# Antibody substitutions at the helical surface of a colicin D immunity protein domain

The target is a colicin D immunity protein domain-containing protein from Actinomycetes, and the sequence used may represent just one of its domains.

Target sequence: MPENTGVGRQIAALRSFVAGSITGAELESVWFAGRRLAMAQGERVRQPFERMLDDVFFILEDEYCGDPALRGPEDLSDGAMQVRLESELDRLAALDGPP

The site is mostly helical. One stretch presents E28, F32, R35, R36, M39 and A40. A second, largely acidic stretch runs from E50 to E63 and includes R51, D54, D55, F57, F58, E61 and D62. Nearby loops contribute Y64, C65 and D75.

The binder was an antibody Fv. Its residues are marked HC for heavy chain or LC for light chain and numbered sequentially along each chain, while unmarked residues belong to the target.

Starting design: VH: EVQLQQSGAELVKPGASVKISCKASGYTITDYYTNWVKQSRGKSLEWIGYIDAERNRLNYNQRFKGKATLTVDKSSSTAYIQLNSLTSEDSAVYYCARSIYSDNSFLDYWGQGTSVTVSS VL: DIVMTQTTSSLSASLGDRVTISCRASQDISYILNWYQQKPDGTVKLLLYYADLLHSGVPSRFSGSGSGTDYSLTISNLEPEDIATYYCQQKRRRLMTFGGGTKLEIK

A model of the two together, with the target as the first chain:
Amino acid sequence: MPENTGVGRQIAALRSFVAGSITGAELESVWFAGRRLAMAQGERVRQPFERMLDDVFFILEDEYCGDPALRGPEDLSDGAMQVRLESELDRLAALDGPP
Amino acid sequence: EVQLQQSGAELVKPGASVKISCKASGYTITDYYTNWVKQSRGKSLEWIGYIDAERNRLNYNQRFKGKATLTVDKSSSTAYIQLNSLTSEDSAVYYCARSIYSDNSFLDYWGQGTSVTVSS
Amino acid sequence: DIVMTQTTSSLSASLGDRVTISCRASQDISYILNWYQQKPDGTVKLLLYYADLLHSGVPSRFSGSGSGTDYSLTISNLEPEDIATYYCQQKRRRLMTFGGGTKLEIK
Repeated sequence: MPENTGVGRQIAALRSFVAGSITGAELESVWFAGRRLAMAQGERVRQPFERMLDDVFFILEDEYCGDPALRGPEDLSDGAMQVRLESELDRLAALDGPP
Repeated sequence: EVQLQQSGAELVKPGASVKISCKASGYTITDYYTNWVKQSRGKSLEWIGYIDAERNRLNYNQRFKGKATLTVDKSSSTAYIQLNSLTSEDSAVYYCARSIYSDNSFLDYWGQGTSVTVSS
Repeated sequence: DIVMTQTTSSLSASLGDRVTISCRASQDISYILNWYQQKPDGTVKLLLYYADLLHSGVPSRFSGSGSGTDYSLTISNLEPEDIATYYCQQKRRRLMTFGGGTKLEIK
């Protein structure tokens, strides 16, 4: 993925979070900004990539809160989130070709 | 053209149930989320929940758990909401609306709405 | 829950005017802010998503702006078909919530 695309920035943010380079709040900020950029630029991805992005979107919207001050007891911990996103990145690496 | 066509108005008694249909045309219903939204008279919109028929993913606003049940009949391209144990507080217009995969944060096309009136 | 506030519940303007409708979130919603138009007959349409992206078929006289907690919808060159109620909506986390609406009347 080109690093200047919205989707490329989303994927790079996932990798950075799993590597411990950015916080959950930074991940969310870059993720949603990348999504907005992808929509503004009319970016399209193959269906398997679209479904993986949707699975990550679901986790970020419904299961995780990157700001610990806003995090509730039902939200994933940072550690659990890292495990979940590493699994999604492994699925991404198994896809043939570009997104 | 994308169209969500809802069933007609309902006048029902307290304690009854009602089932509203939302027929999708111009797109494949299993490629999108179907959302439901409530609007009480003179009030704002309340999100009820969504259903993804392909992956059997359901998500409800906690306020509507036990009140609403969302289903999809894939063969007829029709989504449904069933409302149970109706009270006057359930009188409202109910909309179906779709959202896309990879971003279900906005509702790009809406049905025309279905009025439900619960009267004693 | 993230509370969405539209302080102005109704406003009146003349054809050709430019109006701005405000929407405030109780916490940062990271541009996940959408605008809907509800006509008097109840018809609802998406106007803008992600704060400022125009939905297909929406006239360019509709525009959006904002970030963080403060957002606005601007309608320039008002036309008779713009008589409607305008709702903002967010889904930053779990629960999708809407503002109270701003009813626009053309005098």

All structures and outcomes here were computed, and none was measured in an assay. Each variant was built on the running best and compared with it, beginning with the starting design.

## 1. HC S105D + HC F106W

HC S105D + HC F106W was predicted to weaken binding. In CDR-H3, the new aspartate packed against F57, where serine had made no steady contact, but the tryptophan lost the phenylalanine's contact with M39. HC D103 also came away from F57, LC R92 left F32, and HC R55 lost its salt bridge to D54. Either the bulkier ring or the added charge could have unsettled the loop. Neither substitution was kept.

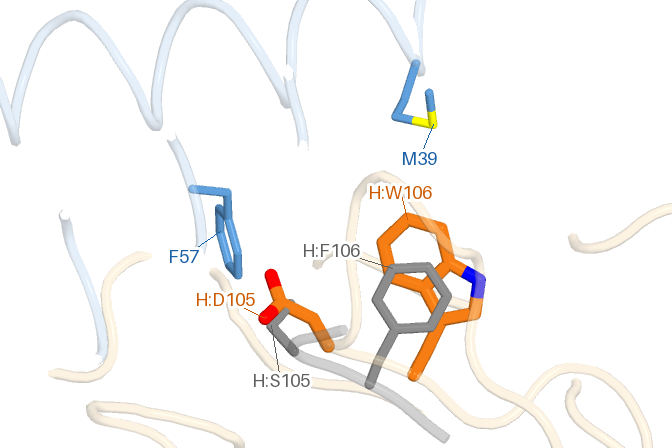
HC S105D + HC F106W near target M39 and F57, with old side chains in gray, new ones in orange and target residues in blue. Dashes in these pictures mark polar contacts in a single prediction; the text follows the consensus of the predictions, so the two can differ.

## 2. HC Y50L + HC N104T

With HC Y50L + HC N104T, predicted affinity stayed about level. Leucine, lacking a hydroxyl, gave up the tyrosine's hydrogen bond to D62. Threonine formed one to E61, whereas the asparagine had only grazed F57, and HC I100 gained packing on M39. These changes may have offset one another, and the starting design remained the running best.

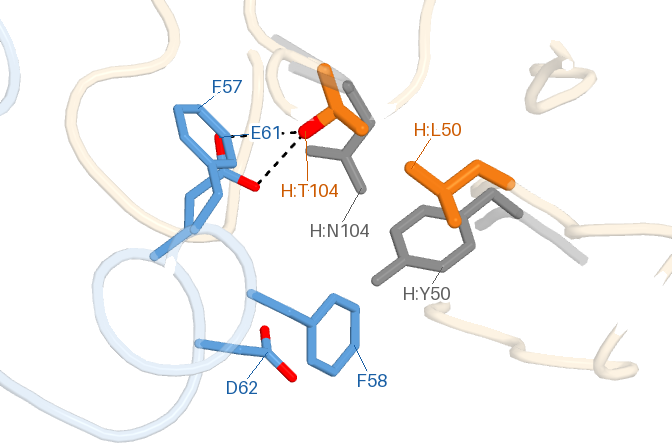
HC Y50L + HC N104T with target F57, F58, E61 and D62.

## 3. LC Y31E

LC Y31E left the modelled interface about as good as before and was not adopted. The CDR-L1 tyrosine had packed on R36. Glutamate might have paired with that arginine but made no steady contact, and LC Y50 lost its backbone hydrogen bond to R36. These two contacts were apparently dispensable.

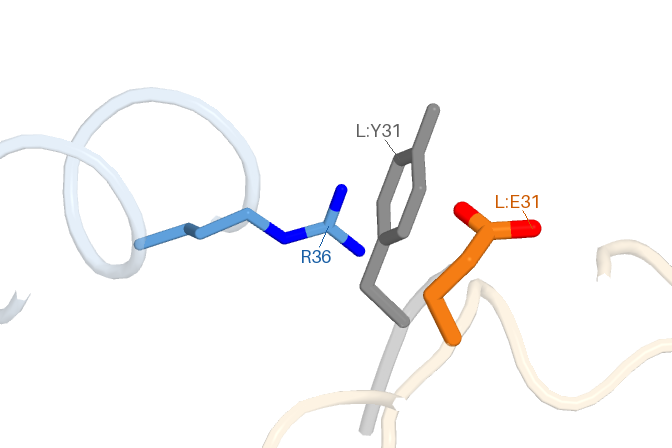
LC Y31E beside target R36.

## 4. HC D103F + LC R94Y

HC D103F + LC R94Y produced a large predicted loss and was discarded. HC D103 had formed a salt bridge with R35 and packed on R35 and F57. LC R94, in CDR-L3, had paired with D75, packed on D62 and hydrogen-bonded to the backbones of E61 and D62. The variant could not be placed on the target with confidence, so its new contacts are unknown. Replacing two complementary charges with aromatic rings plausibly removed important anchors, though the cost cannot be divided between them.

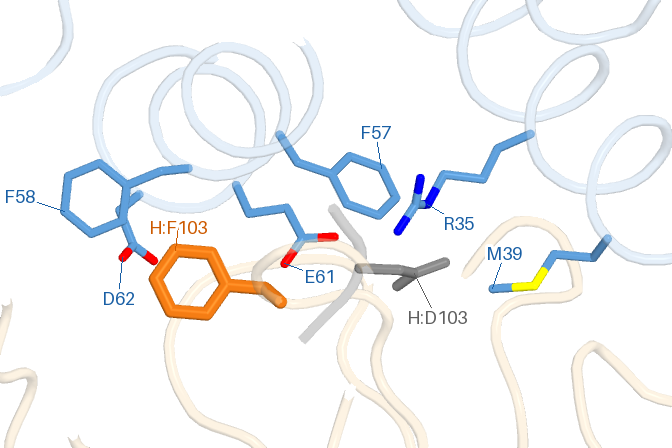
HC D103F with target R35, M39, F57, F58, E61 and D62.

## 5. LC Y50T

Predicted affinity fell with LC Y50T, so the tyrosine stayed. Its CDR-L2 ring had lain across R35, R36 and M39, with a backbone hydrogen bond to R36, while threonine retained only the packing on R36. LC R93 gained a contact with L70, but HC Y33 lost packing on D54, HC D103 left F57, and LC R94 lost its backbone bond to E61. A broad ring here probably helps seat both chains.

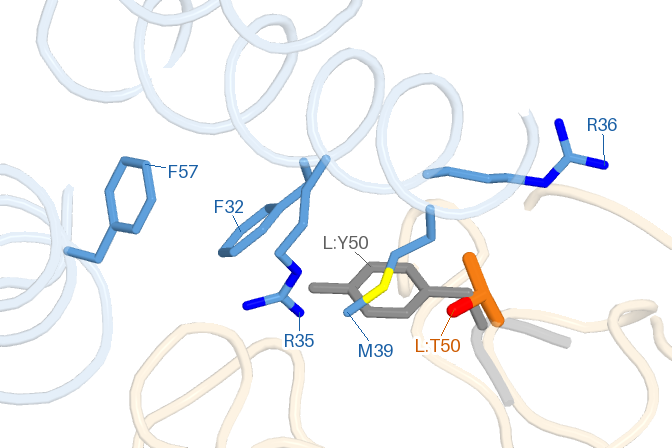
LC Y50T with target F32, R35, R36, M39 and F57.

## 6. LC D52W

LC D52W was a poorer predicted binder and was dropped. The CDR-L2 aspartate's salt bridge to R36 became tryptophan packing against the same residue. LC Y50 lost its backbone bond to R36, and LC R92 left F32. Aromatic rings can stack well on arginine, but this position seemed better served by a small, opposite charge.

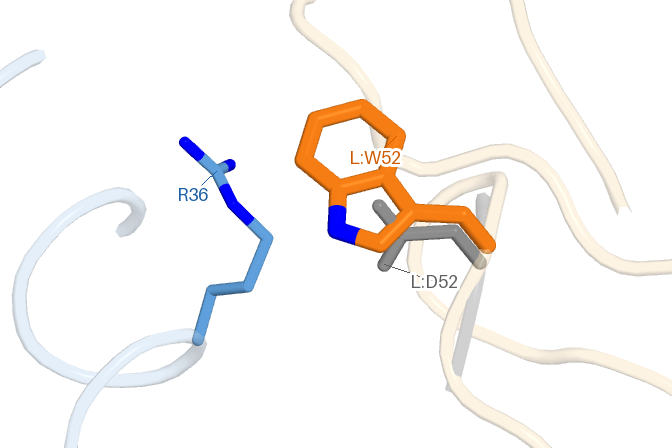
LC D52W beside target R36.

## 7. HC Y50K + LC R93A

The modelled interface deteriorated with HC Y50K + LC R93A. Despite its complementary charge, lysine only brushed D62, to which tyrosine had hydrogen-bonded. Alanine lost both the arginine's packing on C65 and its salt bridge to D75. CDR-H2 contacts also shifted: HC D52 and HC R55 engaged R51, but HC R57 came close to that like charge and HC R55 lost its bridge to D54. Either substitution could have contributed, and neither was carried forward.

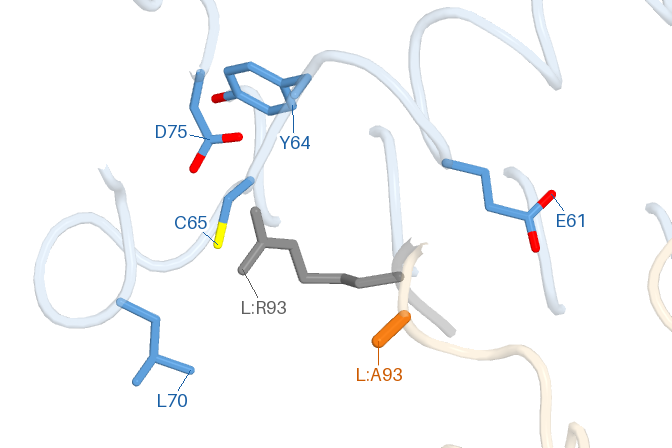
LC R93A with target E61, Y64, C65, L70 and D75.

## 8. HC N56G + HC N104Q

HC N56G + HC N104Q was predicted to strengthen binding and became the running best. Glutamine, one methylene longer than asparagine, hydrogen-bonded to D54 and packed properly on F57, although LC R92 lost its packing on F32. HC position 56 made no steady target contact before or after. The glutamine's reach offers the visible explanation, but glycine may also have eased the CDR-H2 backbone, and the two were not tested separately.

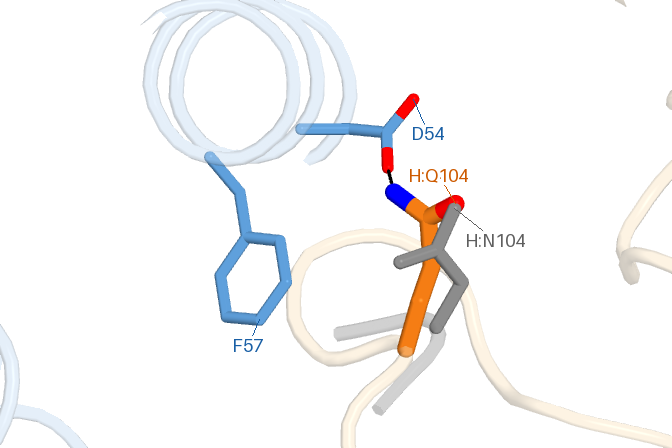
HC N104Q with target D54 and F57.

## 9. HC Y101D

HC Y101D gave a predicted loss and was set aside. The CDR-H3 tyrosine had packed on E50 and D54, whereas aspartate placed a negative charge beside E50. HC S102 lost its packing on L53 and backbone bond to D54, HC Y33 lost packing on D54, and HC D103 approached the like-charged E61. LC R92 regained F32. Lost ring packing and repulsion from the acidic helix probably both mattered.

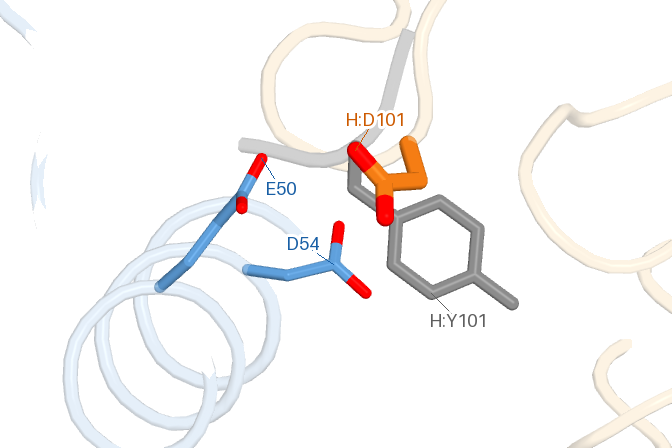
HC Y101D with target E50 and D54.

## 10. HC S102G + LC S30L

Predicted affinity rose with HC S102G + LC S30L, and both joined the running best. Glycine gave up the serine's packing on L53 and D54 but kept the backbone hydrogen bond to D54 and added one to R35. In CDR-L1, leucine packed on E28, which serine had not steadily contacted. Glycine may have let CDR-H3 settle against the helices while leucine extended the interface, but their individual contributions are unresolved.

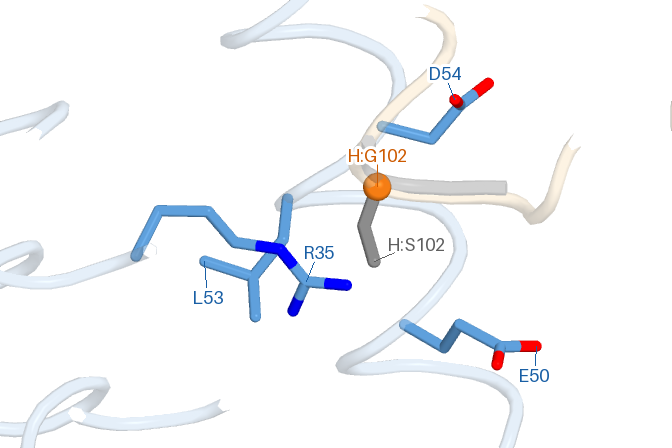
HC S102G with target R35, E50, L53 and D54.

## 11. HC R55E + LC R93L

Combining HC R55E + LC R93L weakened predicted binding, and the running best stood. HC R55 had sat near the like-charged R51, but it also hydrogen-bonded to that residue's backbone and bridged D54 and D55. Glutamate exchanged all this for a salt bridge to R51, while HC D31 lost its own bridge there. Leucine preserved packing on C65 but could not pair with D75, and HC G102 lost its bond to R35. Removing two positive charges likely suited this acidic surface poorly.

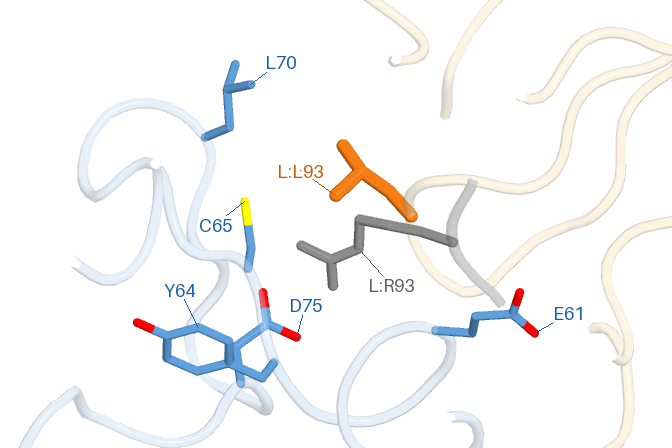
LC R93L with target E61, Y64, C65, L70 and D75.

## 12. HC N59D + LC R92Y

HC N59D + LC R92Y made a poorer predicted binder and was not retained. The CDR-H2 asparagine had lightly touched F58 and D62, and aspartate set a like charge near D62. Tyrosine replaced the arginine's salt bridge to E28 with a hydrogen bond and added packing on F32. HC G102 again lost its bond to R35. The less favorable electrostatics, at either position or both, may have outweighed the extra packing.

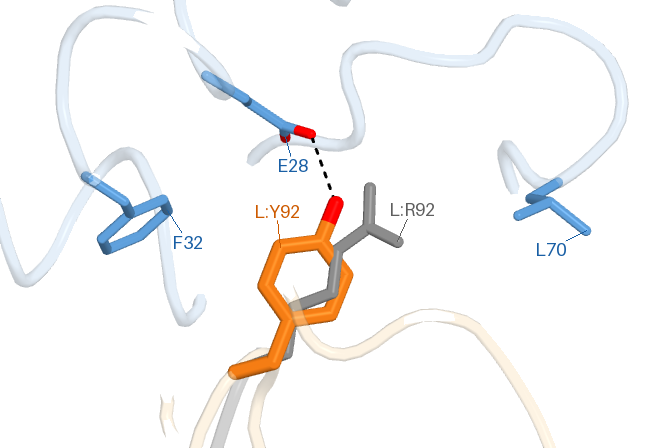
LC R92Y with target E28, F32 and L70.

## 13. HC E54D + HC Y101G

For HC E54D + HC Y101G, the modelled interface deteriorated, and both were rejected. The shorter CDR-H2 acid still bridged R51. Glycine, however, scarcely reached E50 and D54, where tyrosine had packed across E50, R51 and D54. The HC D31 bridge to R51 and the HC G102 bond to R35 also disappeared. Together with HC Y101D, this points to the missing ring as the likelier cause.

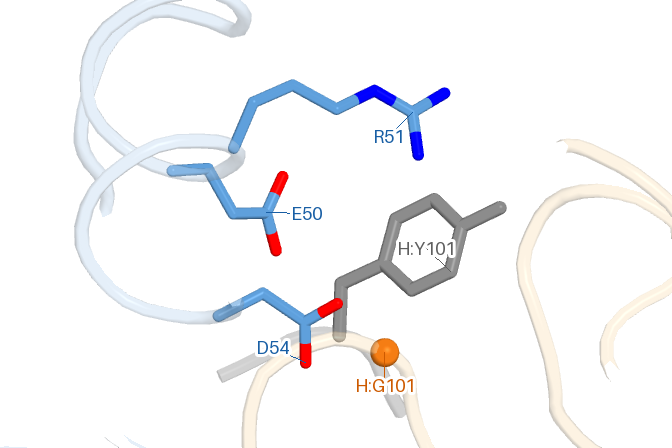
HC Y101G with target E50, R51 and D54.

## 14. LC Y49V

LC Y49V brought a predicted gain and became the running best. This framework tyrosine had packed on M39, which valine only skimmed. Its neighbor LC Y50 recovered the M39 packing seen in the starting design, while HC G102 lost its bond to R35 and LC L30 left E28. The smaller side chain may have made room for LC Y50, but the contacts alone do not explain the gain.

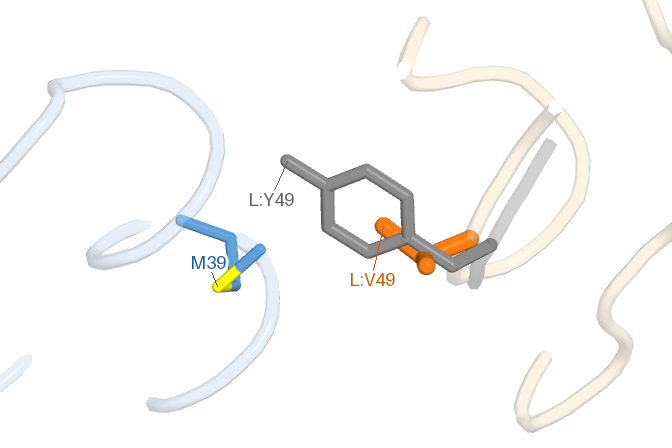
LC Y49V beside target M39.

## 15. HC S105T

HC S105T made little difference to predicted affinity and was not kept. With its extra methyl group, threonine packed on F57, which serine had just grazed, while LC R93 lost its salt bridge to D75. As with the earlier aspartate here, reaching F57 did not yield a better variant overall.

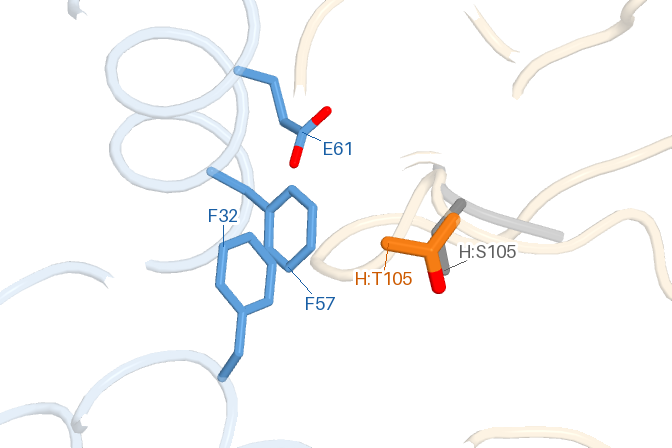
HC S105T with target F32, F57 and E61.

## 16. LC R94K

Predicted binding was essentially unchanged by LC R94K, so arginine remained. Lysine preserved the backbone bond to E61, the packing on D62 and the salt bridge to D75, losing only the hydrogen bond to the D62 backbone. LC R93 switched its salt bridge from D75 to E28. A long, positive side chain appeared sufficient here.

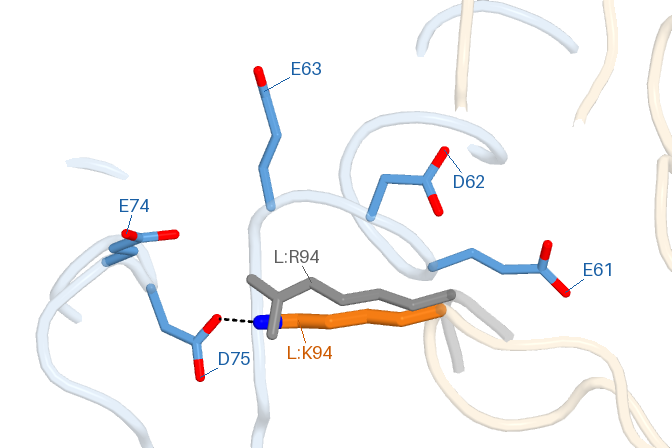
LC R94K with target E61, D62, E63, E74 and D75.

## 17. HC E54D + LC L53I

HC E54D + LC L53I was neither a predicted gain nor a loss, and the running best was unchanged. Aspartate again maintained the bridge to R51. In CDR-L2, isoleucine kept the leucine's packing on M39 and A40 and added R36, while LC R93 gained a hydrogen bond to the Y64 backbone. Both substitutions conserved their chemistry, which probably explains the tolerance.

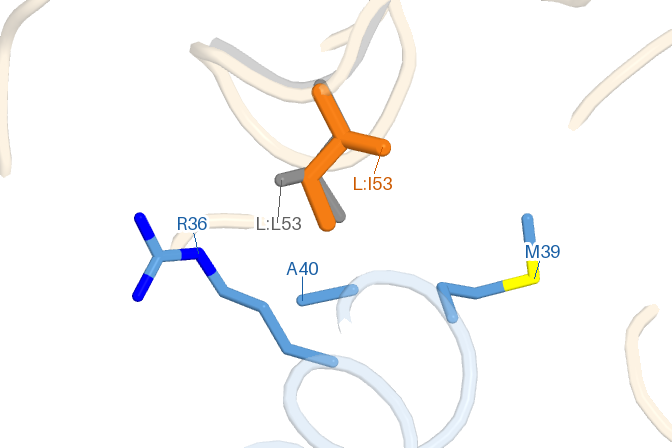
LC L53I with target R36, M39 and A40.

## What the predictions favor at this site

The best design overall was variant 14, carrying HC N56G + HC S102G + HC N104Q + LC S30L + LC Y49V. It was a far better predicted binder than the start, with a confidently modelled interface.

Final design: VH: EVQLQQSGAELVKPGASVKISCKASGYTITDYYTNWVKQSRGKSLEWIGYIDAERGRLNYNQRFKGKATLTVDKSSSTAYIQLNSLTSEDSAVYYCARSIYGDQSFLDYWGQGTSVTVSS VL: DIVMTQTTSSLSASLGDRVTISCRASQDILYILNWYQQKPDGTVKLLLVYADLLHSGVPSRFSGSGSGTDYSLTISNLEPEDIATYYCQQKRRRLMTFGGGTKLEIK

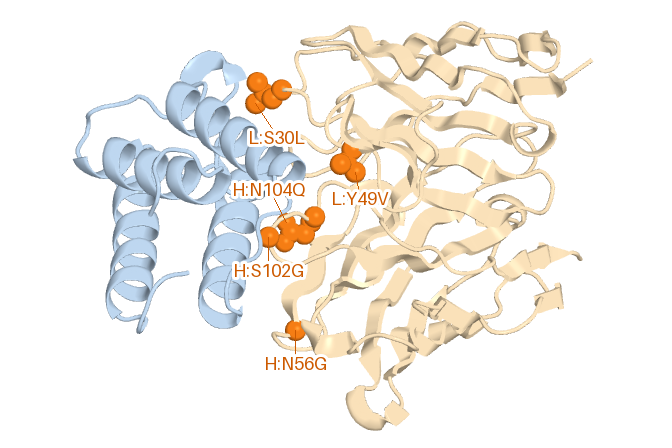
The whole final complex, with the target in pale blue, the binder in pale orange and side chains that differ from the start as orange spheres.

The predictions favor charges matched to each patch. HC R55 and HC R57 met D54 and D55, while LC K91, LC R92, LC R93 and LC R94 met E61, E28 and D75, with lysine also acceptable at LC position 94. The target's arginines took acids: HC D103 for R35, LC D52 for R36, and HC D31 and HC E54 for R51.

Among these charges, the models favor broad rings at HC Y101, across E50, R51 and D54, and at LC Y50, across R35, R36 and M39. HC F106 and LC L53 supplied further hydrophobic packing on M39. The gains came with valine at LC position 49 and, in paired substitutions, glutamine at HC 104 reaching D54 and F57, glycines at HC 56 and 102, and leucine at LC 30.

The predictions argue against shrinking those two tyrosines, placing acids beside E50 or D62, and trading salt bridges for bulky aromatic packing.